The site on this target, an Lrp/AsnC ligand binding domain-containing protein from a Candidatus Bathyarchaeota archaeon, poses a problem of mixed chemistry. Acidic and basic side chains lie among small polar groups and patches of hydrocarbon, spread over helices and loops. A binder must cover the nonpolar surface while finding partners for the polar groups it takes out of water.

Target sequence: MTIAYILINVESGSEADVSRALRGISEVKEVYGLYGLYDLIAKIEVDSVSTVRDVVSSKMRALKGVRSTLTMIVVE

The starting antibody Fv, with its heavy and light variable domains: VH: EVKLVESGGDLVKPGGSLKLSCAASGFTFSDYWMSWVRQTPDKRLEWVATIFESGSTKYYPDSVKGRFTISRDNAKNTLYLQMSSLKSEDTAMYYCARENRESSWSFGYWGQGTTVTVSS VL: DIELTQSPSSLTVTAGEKVTMSCKSSQSDPDDDYPYIYLTWYQQKPGQPPKLLIYWADDRYSGVPDRFTGSGSGRDFTLTISSVQAEDLAVYYCQNGFDGRITFGAGTKLELK

A model of the two together, with the target as the first chain:
């Protein structure tokens, strides 16, 4: 099992809509709002590192209002 | 110019097997997730399968899960659908479809389709 | 499961008229937090595969004429053609799609005359 945290920046005013969409993704376990350089953080749990990349590229970056993502894979 | 060409449709008996192919050109195939969508004789559209860029992540509706396997060969720019335990309700035109990059659960490009007929 | 109900099932209009068609979403669990904005419209002309018109409820796909407008919110969505052209003769399908949950409506057939 692979755990990753995804930092997400969104278009102005999109935080609530993006947060709702993120919570609808089956691999996403937790979503929190942030103050600082990023707007949201999402925790995902998946089978492999390649699945992390699939979820980020195909499910997260394709959401309306997402500007950018940064992936942090848990190593321990 | 994006081009998707399906092949392998045929007449088969119930319980039979068939493998469909889709030859892709005009884009970097390995950068896109691909899908199969079918249109039944009554003109209803039904999503059949999706495979992500690497080929490791696949999605199916309950109606075909366990019977159909989507796969891809990124070196050959080819998408596949292996169908087994075919039923009469699998009779349809099968389209190869590429994602719309801006909304990934919508289909931006479609092939011309290949016809599968399942009859006893 | 998401159901999509399109209405009317068919329309007959004169070229140049405004046409409006409806797509309504429902699901078996009304408390499910589904992001219905991921609503797509397709056009299928006779003998052709479907073509993408509108995604995210109201964004026109590349090359789609300005006369096609998507709108709606919540579970109720509308495709409007402001001045129907002869080449708009087709069946129009709506689609919800999110996280491997993909459903098509049954279609609205547009006829001229």
């Amino acid at each position: 099992m692979t755990i990753a945290y995804i930092l997400i920046n969104v278009e102005s005013g999109s935080e609530a809509d993006v947060s709702r969409a993120l919570r609808g993704i089956s691999e996403v376990k937790e979503v929190y709002g942030l103050y600082g350089l990023y707007d949201l953080i999402a925790k995902i749990e998946v089978d492999s590192v390649s699945t992390v990349r699939d979820v980020v590229s195909s499910k997260m970056r394709a959401l309306k209002g997402v500007r950018s993502t940064l992936t942090m894979i848990v190593v321990e | 110019e994006v081009k998707l060409v399906e092949s392998g449709g045929d007449l088969v008996k119930p319980g039979g097997s068939l493998k469909l192919s889709c030859a892709a050109s005009g884009f970097t195939f390995s950068d896109y997730w691909m899908s199969w969508v079918r249109q039944t004789p009554d003109k209803r559209l039904e999503w059949v399968a999706t495979i992500f860029e690497s080929g490791s992540t696949k999605y199916y509706p309950d109606s075909v899960k366990g019977r159909f396997t989507i796969s891809r060969d990124n070196a050959k720019n080819t998408l596949y659908l292996q169908m087994s335990s075919l039923k009469s309700e699998d009779t349809a035109m099968y389209y190869c479809a590429r994602e719309n990059r801006e909304s990934s659960w919508s289909f931006g490009y479609w092939g011309q389709g290949t016809t599968v007929t399942v009859s006893s | 499961d998401i159901e999509l109900t399109q209405s009317p099932s068919s329309l007959t209009v004169t070229a140049g008229e405004k046409v409006t068609m409806s797509c309504k979403s429902s699901q078996s669990d009304p408390d499910d937090d589904y992001p219905y904005i991921y609503l797509t419209w397709y056009q299928q002309k006779p003998g052709q595969p479907p073509k993408l018109l509108i995604y995210w409820a109201d964004d026109r796909y590349s090359g789609v004429p300005d006369r096609f407008t998507g709108s709606g919110s919540g579970r109720d969505f509308t495709l409007t053609i402001s001045s129907v052209q002869a080449e708009d003769l087709a069946v129009y399908y709506c689609q919800n799609g999110f996280d491997g949950r993909i459903t098509f409506g049954a279609g609205t057939k547009l006829e001229l005359k």

All structures and shifts in binding described here come from computation, not experiment. Numbering runs sequentially along each chain instead of following an antibody scheme. Binder residues are marked heavy or light, and unmarked residues belong to the target.

## Trial 1: Neighbours in CDR-H2

Heavy F52→Y + heavy E53→R gives a large predicted loss against the starting design. Originally, heavy F52 rests against D54, S58 and K59, while heavy E53 hydrogen-bonds to S58 but sits near the like charge of D54. Arginine might seem a better partner for that acid, yet the variant has no reliable placement, and the two changes cannot be judged separately.

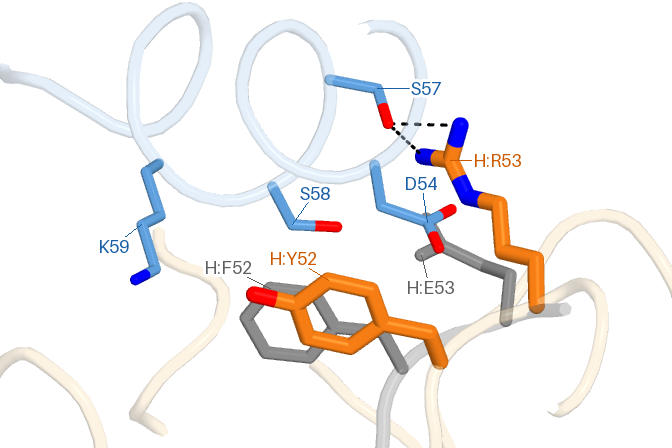
Heavy F52→Y + heavy E53→R beside D54, S57, S58 and K59, with old side chains gray, new ones orange and target residues blue. These views use one predicted model apiece and draw its polar contacts as dashes; a bond that most other predictions lack is treated as absent in the text.

## Trial 2: Arginine in CDR-L1

With light Y38→R, the design is far less likely to bind, by the model. The tyrosine lies against L63 and hydrogen-bonds to the backbone of K64. The variant's position is uncertain, but arginine plausibly covers leucine less well and brings positive charge close to a lysine.

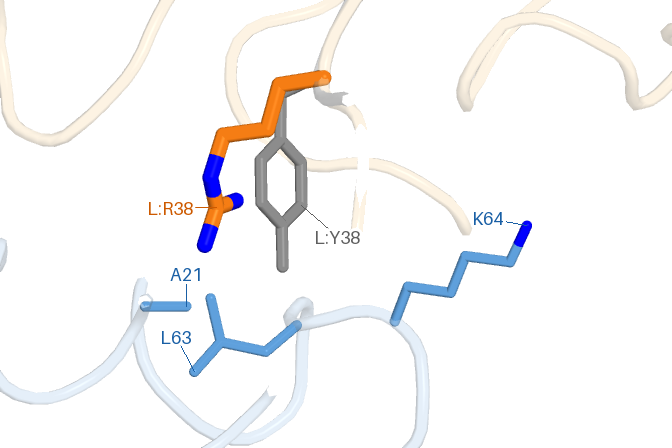
Light Y38→R overlaid on the earlier pose, near A21, L63 and K64.

## Trial 3: Two phenylalanines

Heavy F52→T + light F98→H produces a large predicted loss. Heavy F52 covers the helix around S58, and light F98 touches A21, G24, I25 and L63. No dependable pose emerges. Both replacements are smaller and more polar, so lost nonpolar contact is a reasonable inference at either site.

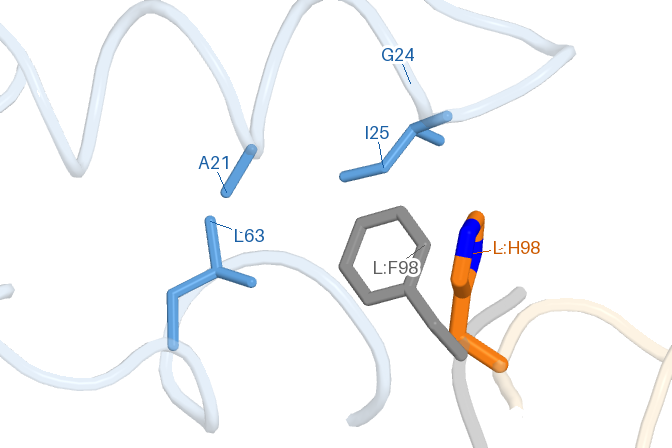
Light F98→H superposed on the earlier pose, with A21, G24, I25 and L63.

## Trial 4: Tryptophan in CDR-L3

Light F98→W leaves the design much less likely to bind, by the model, and without a well-defined complex. Tryptophan is still aromatic, so that property alone is insufficient. The surface around A21, G24 and I25 may suit the particular shape of a phenyl ring.

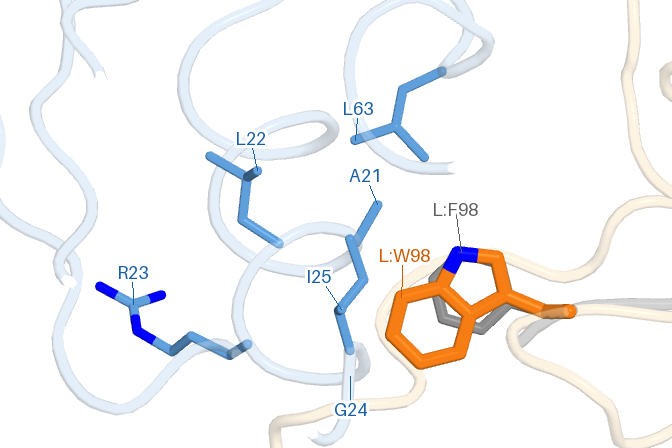
Light F98→W laid onto the earlier pose, beside A21 through I25 and L63.

## Trial 5: A change in each chain

Heavy E53→I + light Y34→F brings a predicted gain and becomes the running best. Heavy I53 gives up the glutamate's hydrogen bond to S58, but removes the like charge near D54 and bonds to that residue through its own backbone. Light F34 grazes R20, where the tyrosine had no steady contact.

Elsewhere, the heavy S54 backbone bonds to D54 and heavy S104 to the A62 backbone, while light R101 releases the G24 backbone. Relief of repulsion is an attractive explanation, although neither change is tested alone.

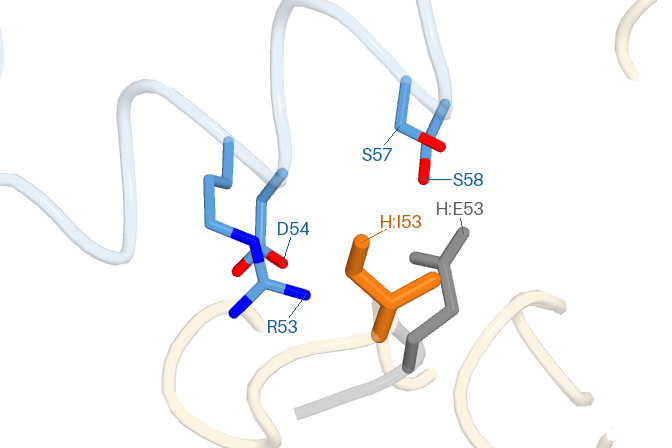
Heavy E53→I with R53, D54, S57 and S58.

## Trial 6: Proline in CDR-H2

Heavy T57→P results in a large predicted loss. The threonine both touches D54 and hydrogen-bonds to it. The variant cannot be placed with confidence, but proline has neither a hydroxyl nor a backbone NH to offer the carboxylate, and may also distort the loop.

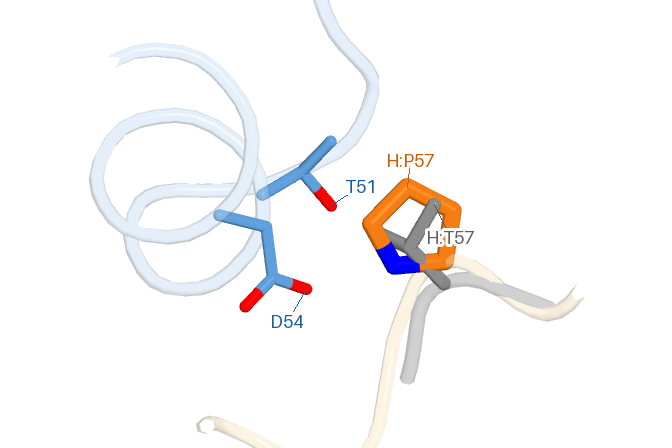
Heavy T57→P overlaid on the earlier pose, next to T51 and D54.

## Trial 7: Asparagine in CDR-H1

Heavy W33→N makes the design far more likely to bind, by the model, and is carried forward. Where tryptophan leaned on S58, asparagine forms a hydrogen bond. A compact amide probably suits this small polar residue better than a bulky ring does.

The surroundings also adjust. Heavy S104 switches its hydrogen bond from the A62 backbone to that of S58, light D58 gains a salt bridge with K64, and the heavy S54 backbone lets go of D54.

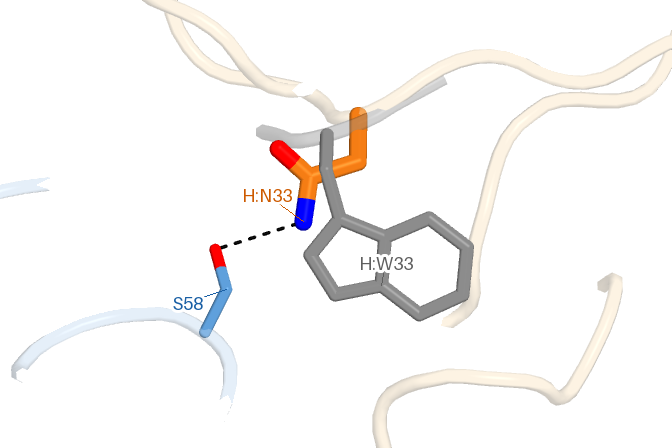
Heavy W33→N alongside S58.

## Trial 8: Either side of K59

Heavy F52→K + light D99→I incurs a large predicted loss, with no trustworthy pose. Light D99 normally touches I25, hydrogen-bonds to S26 and forms a salt bridge with K59, despite the nearby E27. Isoleucine cannot supply those polar side-chain interactions, and lysine replaces a ring lying against K59 with a like charge. Either could be responsible.

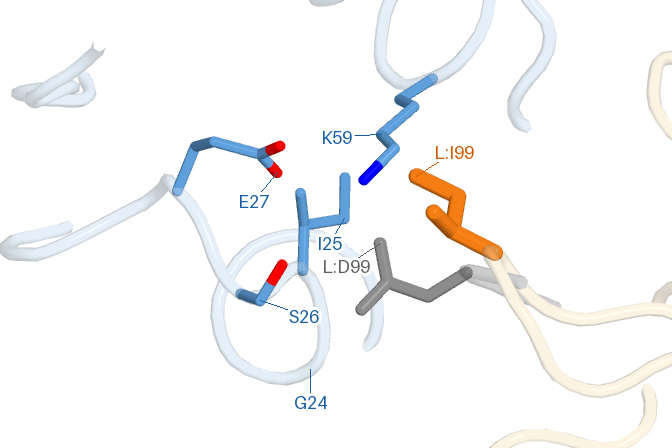
Light D99→I superposed on the earlier pose, with G24, I25, S26, E27 and K59.

## Trial 9: Changes across three loops

After heavy N33→W + heavy T57→S + light D59→E, the design is much less likely to bind, by the model. Beforehand, heavy N33 bonds to S58, heavy T57 bonds to D54, and light D59 only brushes K64. The new arrangement is unresolved. Restoring tryptophan undoes the change favored in trial 7, though the other two may contribute.

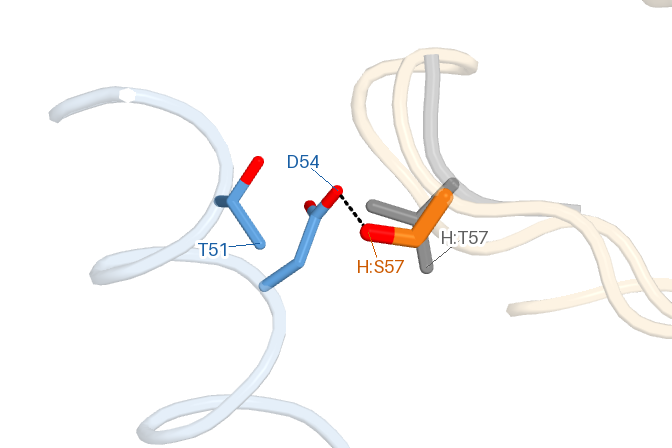
Heavy T57→S near T51 and D54.

## Trial 10: Two leucines and a glutamine

Heavy S56→L + heavy Y59→Q + light D58→L yields a predicted gain, and all three enter the running best. Heavy L56, like the serine, only skims S50, T51 and D54. Heavy Q59 keeps the tyrosine's hydrogen bond to K59 without its packing, and light L58 forfeits the salt bridge with K64.

These local contacts do not explain the improvement, which may arise nearby. The backbones of heavy S54 and heavy T57 now bond to D54, and heavy W105 meets L63 as light F98 leaves it.

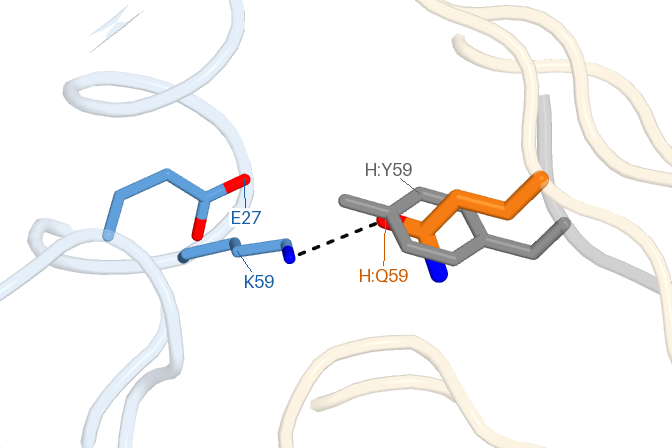
Heavy Y59→Q with E27 and K59.

## Trial 11: Three positions in CDR-H2

Heavy F52→R + heavy I53→W + heavy T57→S causes a large predicted loss. In the running best, heavy F52 covers D54, S58 and K59, heavy I53 rests on R53, and heavy T57 holds D54. The variant finds no convincing placement. Extra bulk and positive charge beside R53 and K59 are possible, unseparated causes.

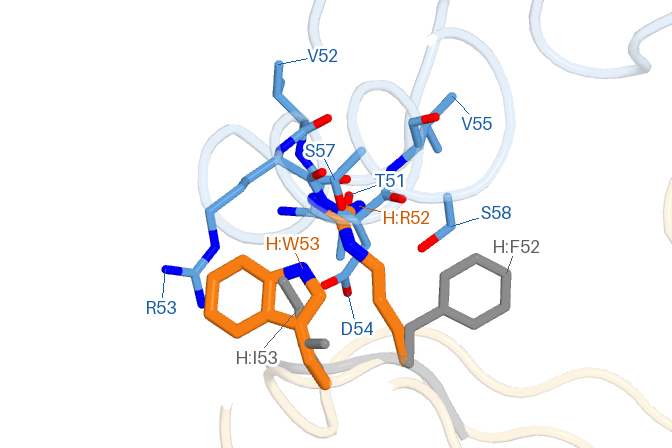
Heavy F52→R + heavy I53→W laid onto the earlier pose, with T51 through V55, S57 and S58.

## Trial 12: Smaller side chains

With heavy T57→S + heavy S103→G, the design is far less likely to bind, by the model. Yet heavy S57 retains the threonine's contacts with D54, and heavy G103 grazes A62 as the serine did.

Elsewhere, heavy W105 moves from K59 and L63 to S58, and light D33 stops packing against R20, while light I37 reaches L63 and light D59 pairs with K64. The contacts offer no clear cause, although losing a methyl group and introducing glycine could loosen the loops.

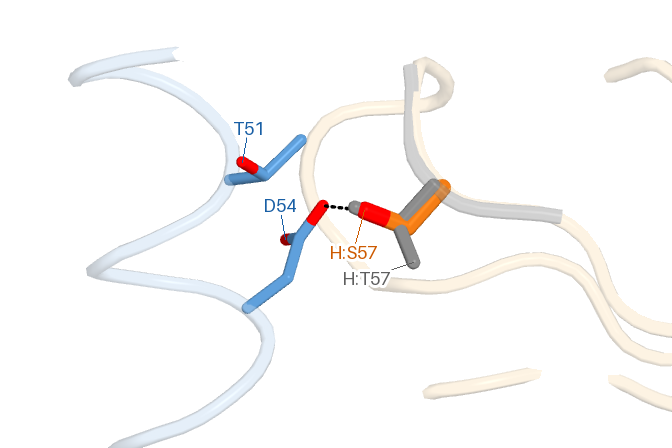
Heavy T57→S beside T51 and D54.

## Trial 13: Charges near the A62 loop

Heavy L56→I + heavy S103→E + light Y38→R leads to a large predicted loss and an undetermined pose. The two heavy residues had only marginal contacts, near D54 and A62 respectively, whereas light Y38 lay against L63 and K64 and bonded to the K64 backbone. The arginine is the leading suspect, since it was unfavorable alone in trial 2.

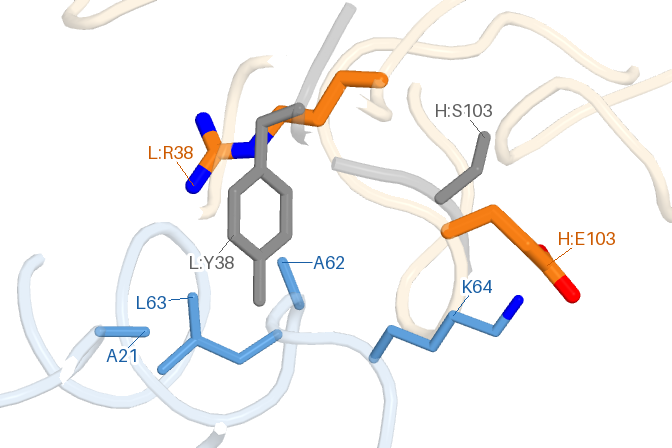
Light Y38→R + heavy S103→E with A21, A62, L63 and K64.

## Trial 14: Tyrosine, methionine and serine

Heavy T57→S + light F98→Y + light D99→M makes the design much less likely to bind, by the model. Heavy S57 loses the backbone bond to D54, and light Y98 keeps G24 but leaves A21 and I25. Light M99 lies along G24, I25 and S26 and bonds backbone to backbone with G24, without the aspartate's polar links to S26 and K59.

Light I37 and light Y38 find contacts around A21, but heavy Q59 releases K59 and light D33 releases R20. The new contacts apparently cannot compensate for the lost charge pairs.

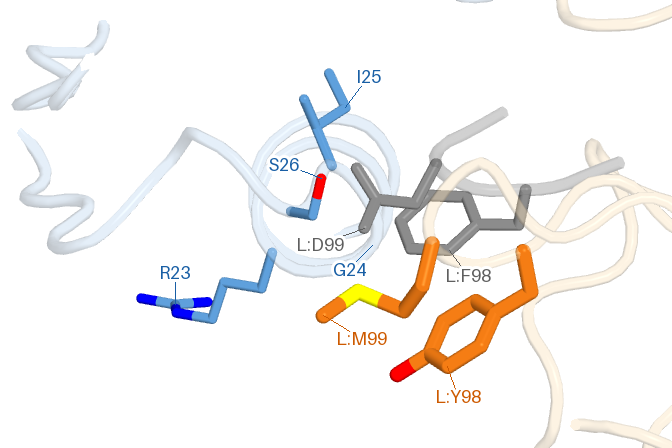
Light D99→M + light F98→Y with R23, G24, I25 and S26, the old binder laid onto the new pose.

## Trial 15: The three heavy loops

Heavy N33→D + heavy T57→S + heavy S104→P shows a large predicted loss. Heavy D33 keeps the bond to S58 and adds a salt bridge with K59. Heavy S57 bonds to T51 and D54 but loses the packing and backbone bond to D54. Heavy P104 trades the serine's hold on A62 for contact with K59 and L63.

The links from heavy Q59 to K59, light D33 to R20 and light P35 to A21 also disappear. One new salt bridge seems insufficient when the wider network is disturbed.

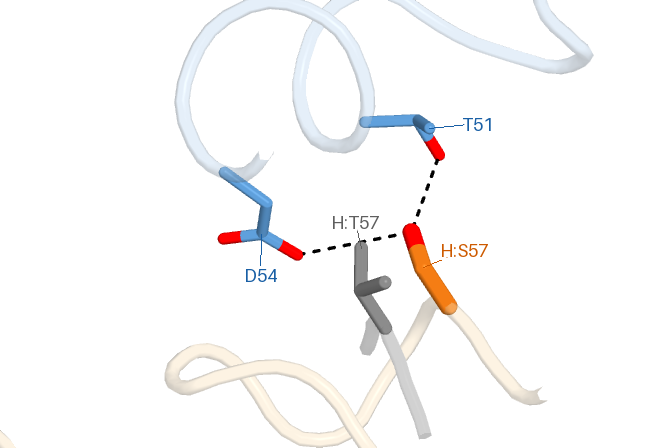
Heavy T57→S shown with T51 and D54.

## Trial 16: Three light-chain positions

Light Y38→S + light F98→L + light D99→M leaves the design far less likely to bind, by the model, with no credible pose. The changes remove the ring against L63 and K64, the ring over A21, G24 and I25, and the carboxylate serving S26 and K59. Their individual costs are unknown.

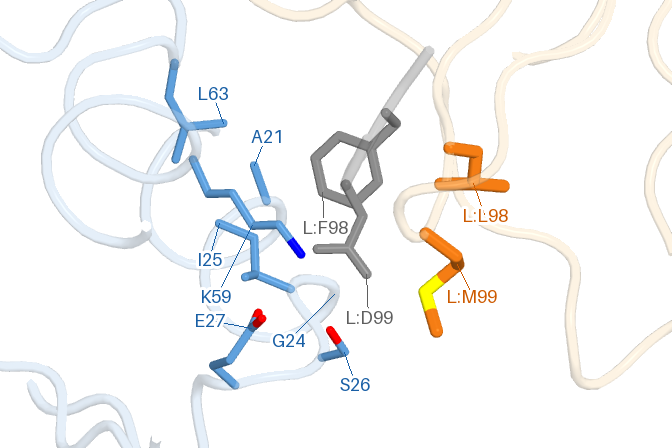
Light D99→M + light F98→L overlaid on the earlier pose, with A21, G24 through E27, K59 and L63.

## Trial 17: Leucine in CDR-H2

Heavy F52→L gives a large predicted loss. Leucine still touches D54 and S58 but no longer reaches K59. The heavy T57 backbone bond to D54, the heavy Q59 bond to K59 and light D33 packing against R20 are lost too. Hydrophobicity alone appears inadequate, and the broad phenyl ring may help seat the surrounding interface.

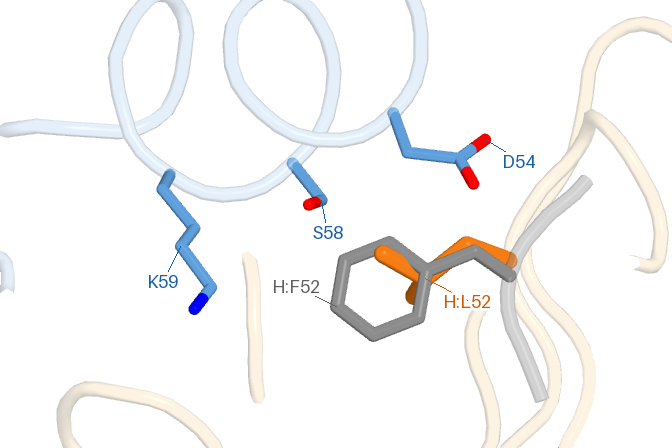
Heavy F52→L against D54, S58 and K59.

## What the target asks of a binder

The overall best design comes from trial 10 and carries heavy W33→N + heavy E53→I + heavy S56→L + heavy Y59→Q + light Y34→F + light D58→L. By the model, it is far more likely to bind than the start, and its interface is confidently predicted.

Final sequence: VH: EVKLVESGGDLVKPGGSLKLSCAASGFTFSDYNMSWVRQTPDKRLEWVATIFISGLTKQYPDSVKGRFTISRDNAKNTLYLQMSSLKSEDTAMYYCARENRESSWSFGYWGQGTTVTVSS VL: DIELTQSPSSLTVTAGEKVTMSCKSSQSDPDDDFPYIYLTWYQQKPGQPPKLLIYWALDRYSGVPDRFTGSGSGRDFTLTISSVQAEDLAVYYCQNGFDGRITFGAGTKLELK

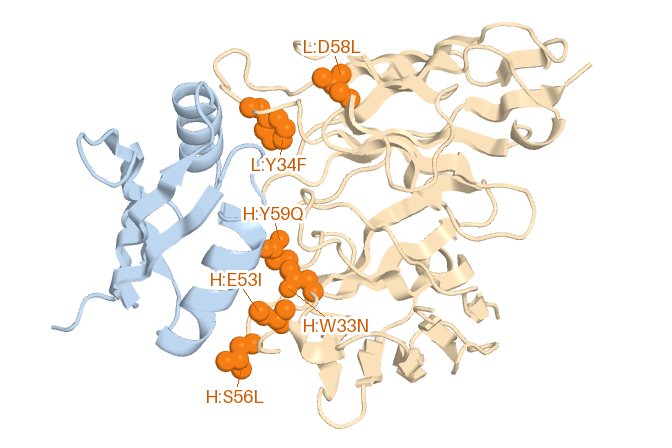
The whole final complex, with the target pale blue, the binder pale orange and side chains that differ from the start as orange spheres.

Along the helix bearing D54, S58 and K59, the predictions favor phenylalanine at heavy 52 and a small neutral amide at heavy 33. D54 is served by side-chain and backbone donors from heavy S54 and heavy T57, with an uncharged heavy I53 nearby. K59 takes a hydrogen bond from heavy Q59 and a salt bridge from light D99, which also engages S26.

Across the rest of the site, the predictions favor phenylalanine at light 98 over A21, G24 and I25, and tyrosine at light 38 against L63 and K64. Light D33 pairs with R20, heavy S104 holds the A62 backbone and heavy W105 covers K59 and L63, while the salt bridge from light D58 to K64 appears dispensable.

Single changes argue against tryptophan at heavy 33 or light 98, leucine at heavy 52, proline at heavy 57 and arginine at light 38. Serine at heavy 57 and nonpolar residues at light 99 also warrant caution, although they appear only in combinations. Overall, the predictions favor well-fitted aromatic rings among compact polar groups that satisfy D54, S58 and K59 together.